User: I want to learn what makes a nanobody sit better on this target, a DUF1508 domain-containing protein from Burkholderiales, by taking one design through a series of swaps. Numbering simply runs along each chain as shown.
Target sequence: MIVRFNIDPFEDGQFEYRVTHEGEDLFADAGLSGIEECIAAATDGLGRDAVAAEVAYKGIVSGTYALASLALVSAQIAEHALQTTTAIEEVSHTRDADS
Starting nanobody: QVQLQESGGGLVAAGGSLRLSCAASGNVSSINYRGWYRQAPGKERELVASITVFGGTKYADSVKGRFTISRDNAKNTVYLAMASLKPEDTAVYYCAAARFISRYIGRPLESSIDYWGQGTQVTVSS

Structure prediction before any mutation:
Amino acid sequence: MIVRFNIDPFEDGQFEYRVTHEGEDLFADAGLSGIEECIAAATDGLGRDAVAAEVAYKGIVSGTYALASLALVSAQIAEHALQTTTAIEEVSHTRDADS
Amino acid sequence: QVQLQESGGGLVAAGGSLRLSCAASGNVSSINYRGWYRQAPGKERELVASITVFGGTKYADSVKGRFTISRDNAKNTVYLAMASLKPEDTAVYYCAAARFISRYIGRPLESSIDYWGQGTQVTVSS
Repeated sequence: MIVRFNIDPFEDGQFEYRVTHEGEDLFADAGLSGIEECIAAATDGLGRDAVAAEVAYKGIVSGTYALASLALVSAQIAEHALQTTTAIEEVSHTRDADS
Repeated sequence: QVQLQESGGGLVAAGGSLRLSCAASGNVSSINYRGWYRQAPGKERELVASITVFGGTKYADSVKGRFTISRDNAKNTVYLAMASLKPEDTAVYYCAAARFISRYIGRPLESSIDYWGQGTQVTVSS
């Protein structure tokens, strides 16, 4: 089973996540301090029965990772998620400004 | 249309052990979260332990190392093994189930619980 971590900004520099599978919401959390904390908390909610998660920040997917990677390298996954979304948003704003 | 039935409560001496069971019936395939809550007289109901459809577990700090939540999917049953019981553990214990559990800073919101059992009394004598 591959789930999706849907990570979004929350109030005052905080973050929230929703874990979904095939469009169905499974569980969520809010008020977290960062993207990495969201990945760590969502991974803890999976236990050993899930095999991988797709990570999305602000609706933009940055990768699909095995459970071991989510637990072991969550900081790098979080940084990649932030960089991917930032890059896509920058291109989108540039395209809108040029038109 | 999920029914939850607790069993296994009772009176036990301090330091003793009990195992609570919560059998689920009805449309159980939609349940993604199972939990045990407790309410002592004059106190708010609190989370004791939870388990997700994926097997992820959470415990209240007051029970870590003493209580274990587990599940038997073939029987649609979750268990709470309670060891090293203290008088402070005296409460009515409720099992809970949700299709979708929402949390705030790790604490599950009771408003997202869809189904509750009727409760089973655990009394720990000193």
How does the starting design sit?

Expert: Every structure and every verdict here is computed, not measured, so whether any of these designs really binds is unknown. In the model, the binder's CDR3 runs along the target's strand from D25 to G31. Binder F100 and I101 cover the greasy stretch around target F27, while R103, Y104, I105 and G106 make backbone hydrogen bonds along A28, D29 and A30. In CDR2, binder F54 fills a patch made of target M1, V3, L26, F27, L46, D49 and A50, and T52 hydrogen-bonds to the backbone of G45. Framework R71 forms a salt bridge with target D49.

User: The first step is I101L, in CDR3. What happens when isoleucine becomes leucine against target F27?

Expert: I101L is predicted to be strongly deleterious, so I101 stays. Isoleucine lies against target F27 and its backbone pairs with A28; with leucine, the model finds no arrangement it can trust. The two side chains are equally greasy and differ mainly in where they branch, so shape may matter here, but the contacts don't settle it.

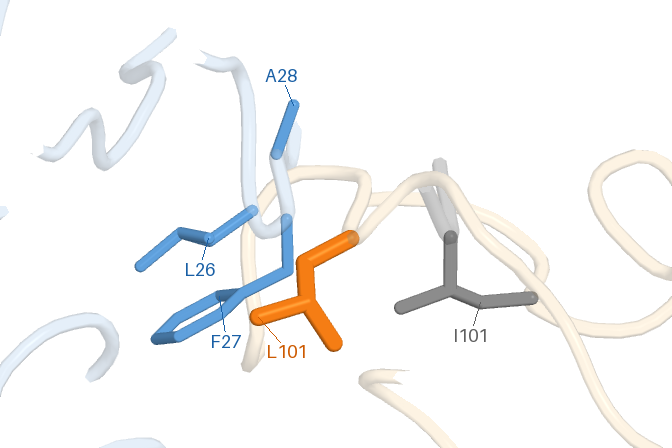
I101L beside target residues L26, F27 and A28, with the old side chain in gray, the new one in orange and the target in blue. The close-ups each come from a single predicted structure, whose polar contacts are dashed; a bond that most other predictions lack is treated as absent in the text.

User: Next come two swaps together: F54L in CDR2 and I105R in CDR3. One trims an aromatic ring, the other puts a charge near target G31. How do they fare?

Expert: The pair outperforms in silico, and both swaps are carried forward. L54 touches less than F54 did, keeping target M1, V3 and L26, and its backbone now bonds to G47. R105 keeps the backbone bonds to D29 and A30, and its side chain adds one to the backbone of G31. N32 also gains a hydrogen bond to target E24, while T52 loses its bond to G45. Arginine's added polar contact may help, but the step can't say which swap deserves the credit.

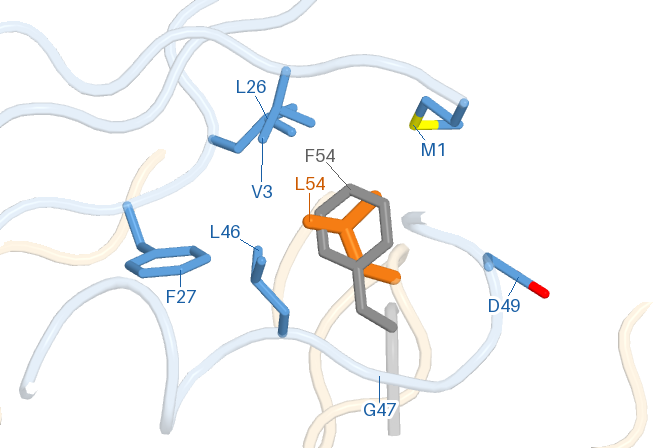
F54L at the patch formed by target residues M1, V3, L26, F27, L46, G47 and D49.

User: Staying in CDR2, the next step pairs L54I with G56S. Residue 56 sits close to target G45, L46 and G47 without much contact. Does the loop accept both?

Expert: No, the calculation strongly disfavors the pair, and the best design so far keeps L54 and G56. Before the step, L54 rests on target M1, V3 and L26; afterwards neither new residue has a reliable placement. Isoleucine is as greasy as leucine but branches closer to the backbone, and serine adds bulk where glycine had none. Either could be the problem.

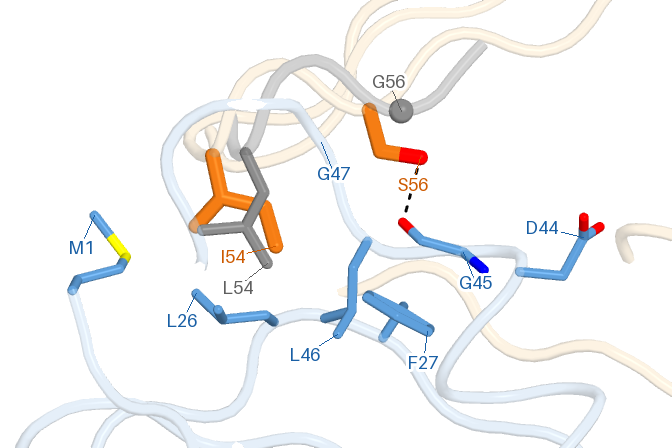
L54I and G56S near target residues M1, L26, F27, D44, G45, L46 and G47.

User: Now N32F in CDR1 with R103S in CDR3. N32 hydrogen-bonds to target E24, and R103 lies over D29. What do a ring at 32 and a small polar residue at 103 do?

Expert: Together they are predicted to be neutral, so neither is carried forward. F32 gives up the bond to E24 and lies on target L26 and F27 instead. S103 keeps R103's backbone bonds to A28 and A30 and its contact with D29. Elsewhere, L54 loses its packing on V3 and L26, and K58 loses a salt bridge with D44. Gains and losses may simply cancel.

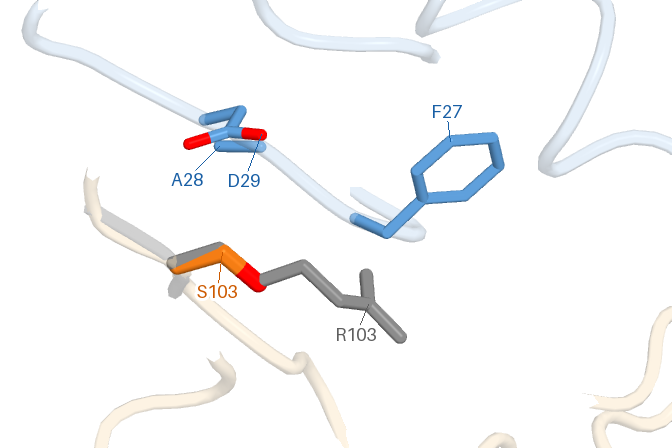
R103S beside target residues F27, A28 and D29.

User: Another pair: N32I in CDR1 and V53P in CDR2, where V53 leans on target L26. What is the verdict?

Expert: Strongly deleterious, according to the prediction, so N32 and V53 remain. The hydrogen bond from N32 to target E24 and the packing of V53 on L26 both give way to a model with no dependable placement. Isoleucine can't hydrogen-bond through its side chain, and proline stiffens the backbone. Either may hurt, and the step doesn't separate them.

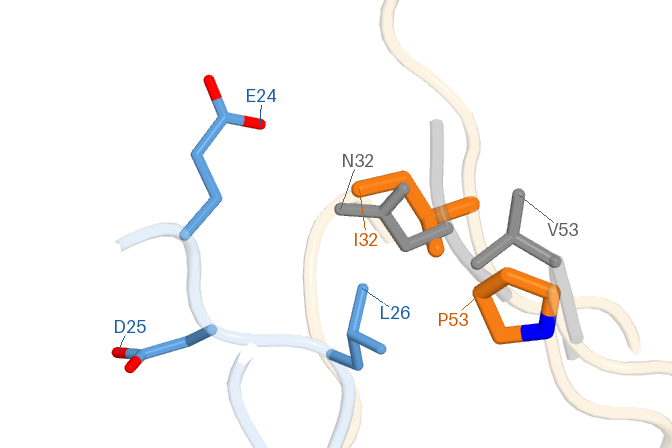
N32I and V53P near target residues E24, D25 and L26.

User: R103Y comes alone, in CDR3. It replaces a positive charge with an aromatic ring above target A28 and D29. Is that a good trade?

Expert: It is favored by the calculation, and Y103 joins the best design so far. The backbone bonds to target A28 and A30 are unchanged. The difference is in the side chain: arginine touches D29 alone, while tyrosine covers both A28 and D29. The broad ring probably suits this mixed surface, even though K58 loses its salt bridge with target D44.

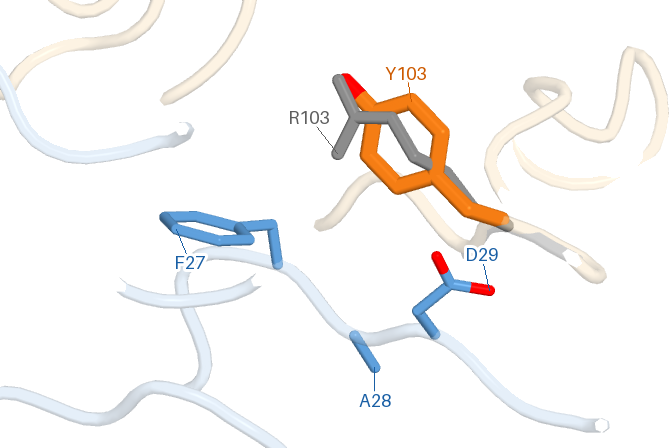
R103Y over target residues F27, A28 and D29.

User: If tyrosine is tried at 103, why not at 105? The next step joins S30N in CDR1 with R105Y in CDR3. S30 has only slight contact with target E24.

Expert: This pair underperforms in silico by a wide margin, so S30 and R105 stay. Y105 keeps the backbone bonds to target D29 and A30, but its side chain moves from G31 to L32. N30 has no lasting contact at all. Losing arginine's charge may count against the pair, though the modest contact changes don't account for so large a drop.

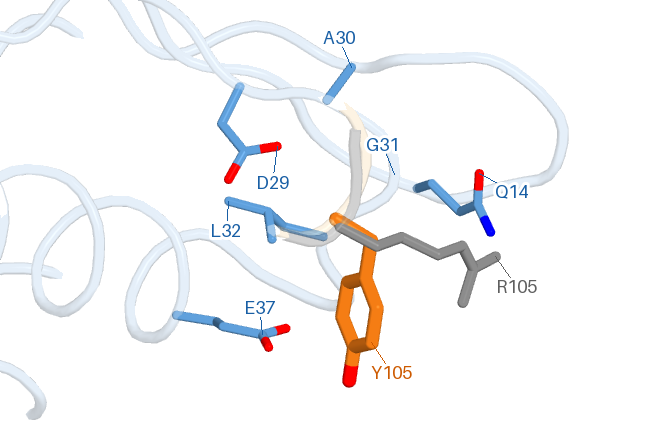
R105Y near target residues Q14, D29, A30, G31, L32 and E37.

User: Then Y104R with R105G, neighbors in CDR3. The ring of Y104 lies on target F10, A30 and G31. Can arginine take over there while 105 loses its side chain?

Expert: The prediction is strongly deleterious, and both original residues stay. R104 still reaches target F10 and A30 but drops G31. G105 keeps its backbone bond to D29 and loses the one to A30, along with the contact on G31. Y103 also loses its backbone bond to A30, though it gains packing on F27. Removing a whole side chain probably costs contact, but the two swaps can't be told apart.

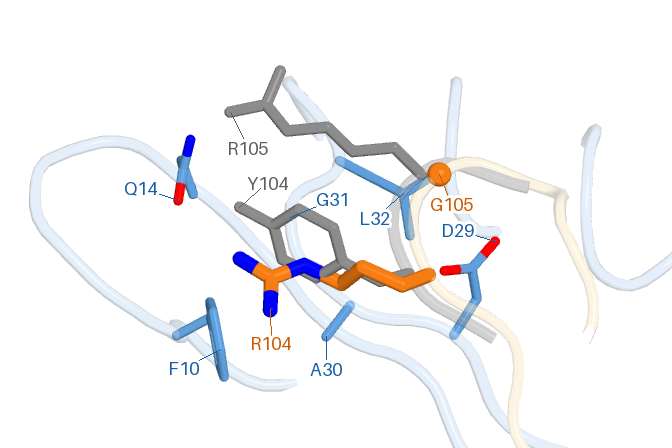
Y104R and R105G beside target residues F10, Q14, D29, A30, G31 and L32.

User: The next step tests G55N in CDR2, near target G47, with Y103M in CDR3. Methionine is greasy and flexible, but has no ring. What comes of it?

Expert: The pair is predicted to be deleterious, so G55 and Y103 are kept. N55 actually gains a hydrogen bond to target D49, but the backbone of L54 loses its own bond to that residue. M103 lists the same contacts as Y103, on A28, D29 and A30. The lost aromatic ring may matter, yet the contacts alone don't show it.

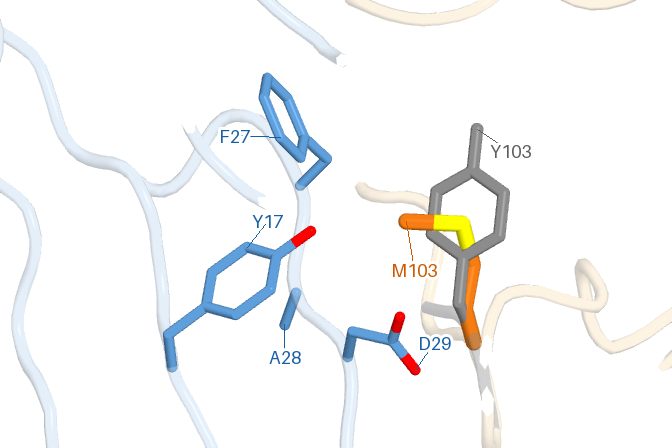
Y103M near target residues Y17, F27, A28 and D29.

User: Now T52N in CDR2 and F100H in CDR3. T52 has little contact with target G45, and F100 spreads over D25, L26, F27 and A28. Does the more polar pair help?

Expert: Yes, this pair is predicted to be highly beneficial, and both swaps are carried forward. N52 makes a side-chain hydrogen bond to the backbone of target G45. H100 covers less than F100, keeping only D25 and L26. In addition, V53 now packs on L26 and L54 on A50. A polar ring may sit more comfortably beside the acidic D25, but the two swaps came together and share the credit.

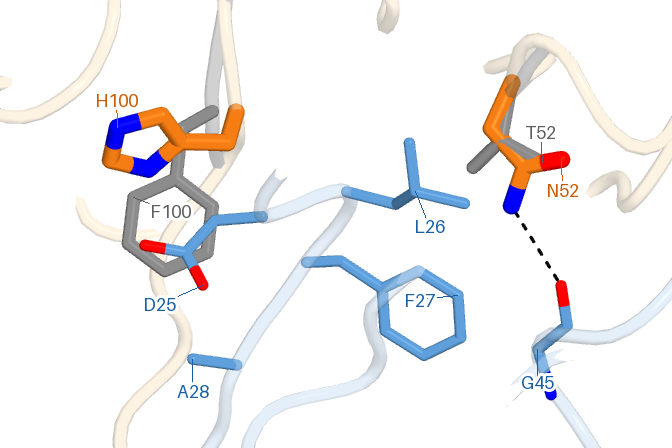
T52N and F100H near target residues D25, L26, F27, A28 and G45.

User: L54 now touches target M1, V3, L26 and A50, and its backbone bonds to G47, R48 and D49. The next step tries L54K with R99Y, where R99 grazes D25 and L26. What does a charged chain do?

Expert: The calculation strongly disfavors the pair, so L54 and R99 stay. The whole binder shifts. K54 leaves the greasy patch and hydrogen-bonds to the backbone of target T43, while Y99 finds no stable partner. N32 loses its contacts with E24 and L26, and N52 trades its bond to G45 for one to D44. A positive charge is likely a poor match for the greasy M1, V3 and L26.

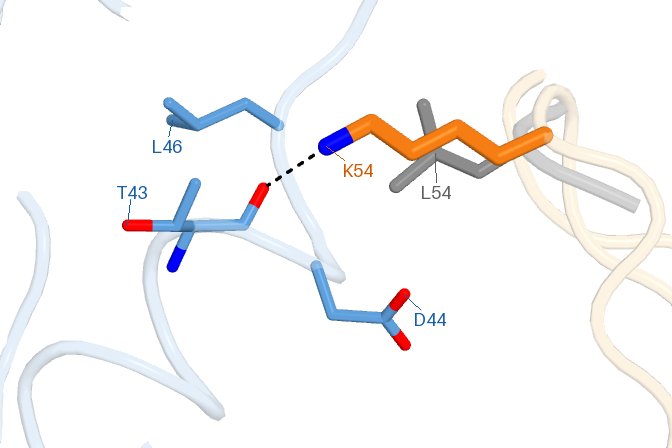
L54K near target residues T43, D44 and L46, with the old binder laid onto the new pose.

User: What about an aromatic with a polar tip? This step makes L54Y together with G56N, both in CDR2.

Expert: Again the prediction is strongly deleterious, and nothing changes in the best design so far. L54's packing and backbone bonds are replaced by a model too uncertain to read, and the same goes for N56 near target G45, L46 and G47. Tyrosine is bulkier and more polar than leucine, and asparagine is far larger than glycine, so either might be at fault.

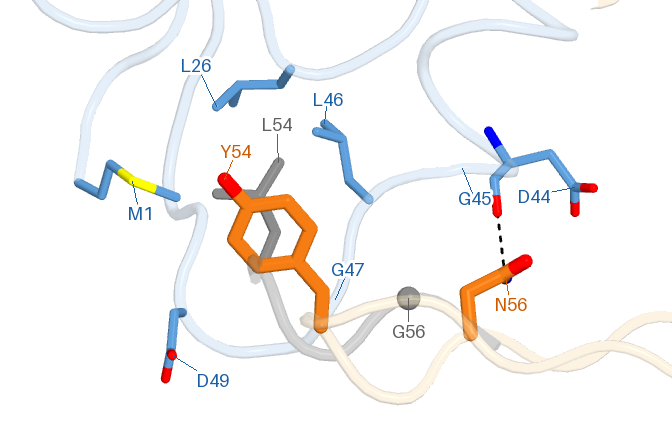
L54Y and G56N near target residues M1, L26, D44, G45, L46, G47 and D49.

User: Glycine returns at 105, this time with G55T in CDR2. R105 bonds to target D29, A30 and G31. How does R105G do in this company?

Expert: It underperforms in silico, and by a lot, so G55 and R105 are kept. The model offers no believable placement for either new residue. Glycine has no side chain with which to replace arginine's bond to the backbone of target G31, which may be part of the cost. Threonine's added bulk at 55 could be another part.

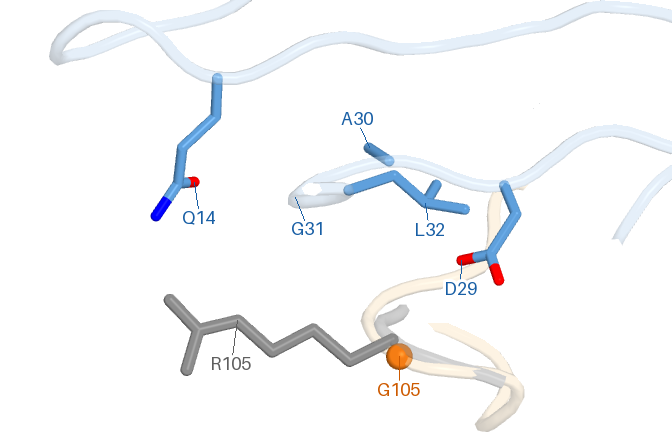
R105G beside target residues Q14, D29, A30, G31 and L32.

User: L54H is tested with nothing else changed. Histidine has a smaller ring than tyrosine and is polar. Does the patch take it?

Expert: No, L54H is predicted to be strongly deleterious, and leucine stays. With no second swap, the loss belongs to this position. L54 had rested on target M1, V3, L26 and A50, and histidine leaves the model without a clear answer. A polar ring is probably a poor substitute for a greasy chain here.

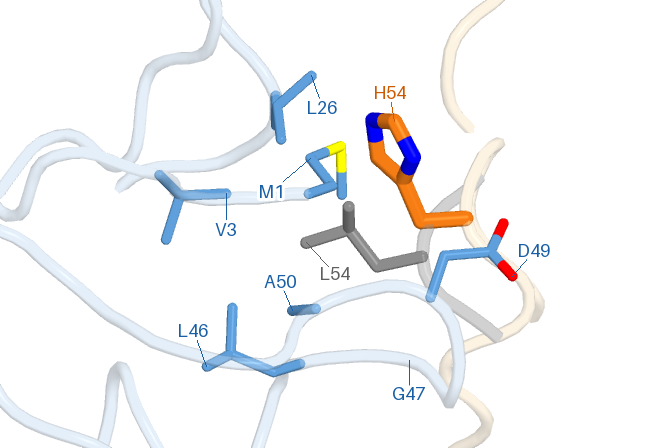
L54H at target residues M1, V3, L26, L46, G47, D49 and A50.

User: Back in CDR3, Y104M comes with G106P. Y104 lies on target A30 and G31, and G106 makes a backbone bond to D29. What follows?

Expert: A strongly deleterious prediction, so Y104 and G106 remain. Neither contact can be traced afterwards, because the modelled placement is no longer reliable. Proline restricts the backbone just where G106 bonds to target D29, and methionine lacks tyrosine's ring. Both are plausible causes, and the step leaves them tangled.

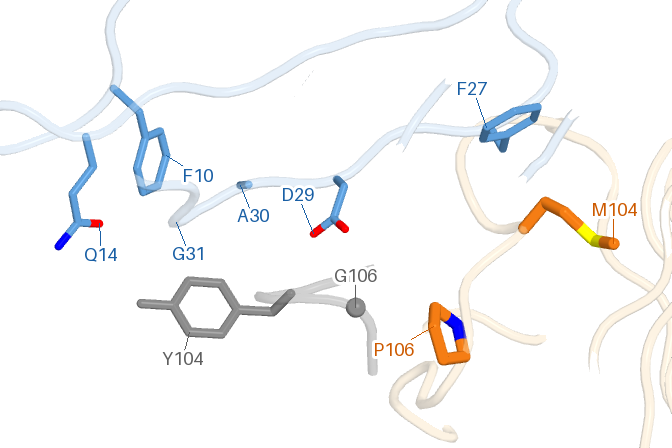
Y104M and G106P near target residues F10, Q14, F27, D29, A30 and G31, with the variant laid onto the earlier design's pose.

User: Phenylalanine was the original residue at 54. The next step brings it back as L54F, with G55L beside it. Does more greasy surface help?

Expert: The calculation strongly disfavors it, so L54 and G55 stay. F54 now rests on target L26 and F27, and L55 on F27, but the contacts with M1, V3 and A50 are gone, as are the backbone bonds to G47, R48 and D49. N32 and N52 also lose their hydrogen bonds. The added bulk may push the loop out of place, though which residue does so is unclear.

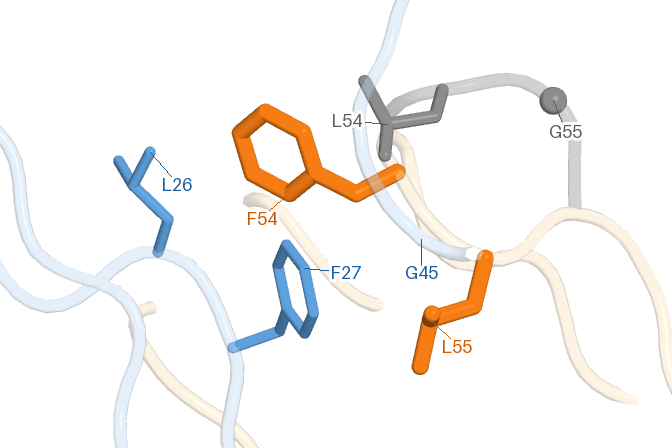
L54F and G55L near target residues L26, F27 and G45, with the old binder laid onto the new pose.

User: N32H is a single swap in CDR1. N32 hydrogen-bonds to target E24 and touches L26. What does histidine do?

Expert: It is predicted to be neutral, so N32 is kept. H32 packs on E24 and L26 and hydrogen-bonds to the backbone of target D25. One polar contact seems to stand in for another.

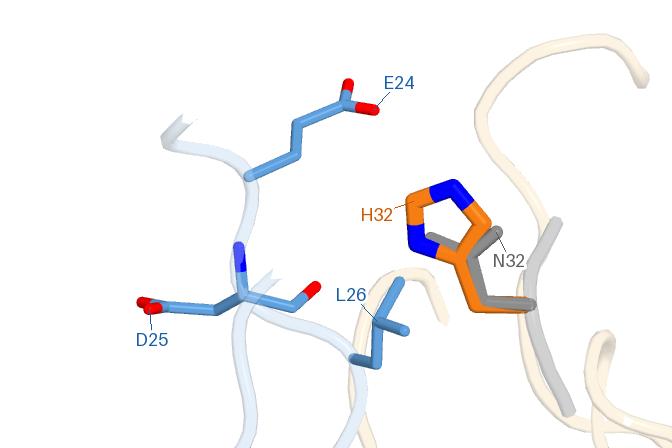
N32H beside target residues E24, D25 and L26.

User: Which design ends up on top, and what is its sequence?

Expert: The overall best is the design carrying T52N, F54L, F100H, R103Y and I105R, and it is predicted to be far better than the start.
Final sequence: QVQLQESGGGLVAAGGSLRLSCAASGNVSSINYRGWYRQAPGKERELVASINVLGGTKYADSVKGRFTISRDNAKNTVYLAMASLKPEDTAVYYCAAARHISYYRGRPLESSIDYWGQGTQVTVSS

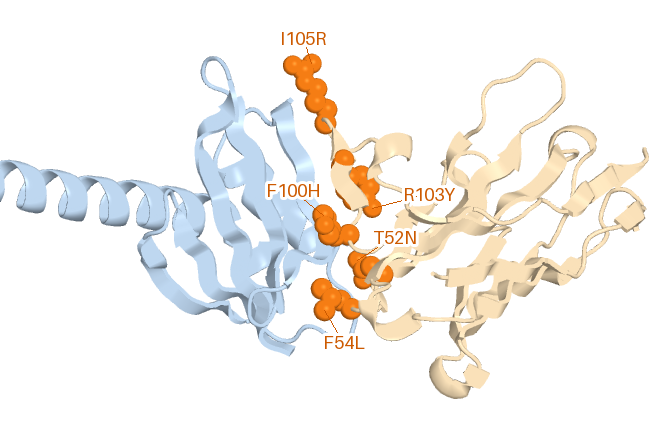
The whole final complex, with the target in pale blue, the binder in pale orange and the side chains that differ from the start as orange spheres.

User: So what does this target want from a binder?

Expert: The predictions favor a CDR3 that pairs with the target's strand from A28 to A30, and a CDR2 that tucks a compact greasy residue into the patch of M1, V3, L26 and A50.

Position 54 is the most demanding. Leucine is favored there, and histidine fails on its own. Isoleucine, lysine, tyrosine and phenylalanine also fail, though each came with a second swap. Glycine looks best at neighboring 55 and 56, where every larger residue tried came in a losing pair.

In CDR3, keep isoleucine at 101, since even leucine alone is strongly disfavored. At 103, tyrosine beats arginine in a clean comparison; methionine does worse, but only alongside G55N. Tyrosine at 104, arginine at 105 and glycine at 106 are the safest choices, though the evidence against their replacements comes from pairs. Asparagine at 52 and histidine at 100 are favored as a pair, with their separate shares unknown.

Position 32 is more forgiving: histidine matches asparagine, and phenylalanine breaks even alongside R103S. Isoleucine fails there, but only with V53P, so proline at 53 is equally suspect. Above all, avoid putting charge or a polar ring into the greasy patch under 54, and be wary of adding bulk to the glycines beside it.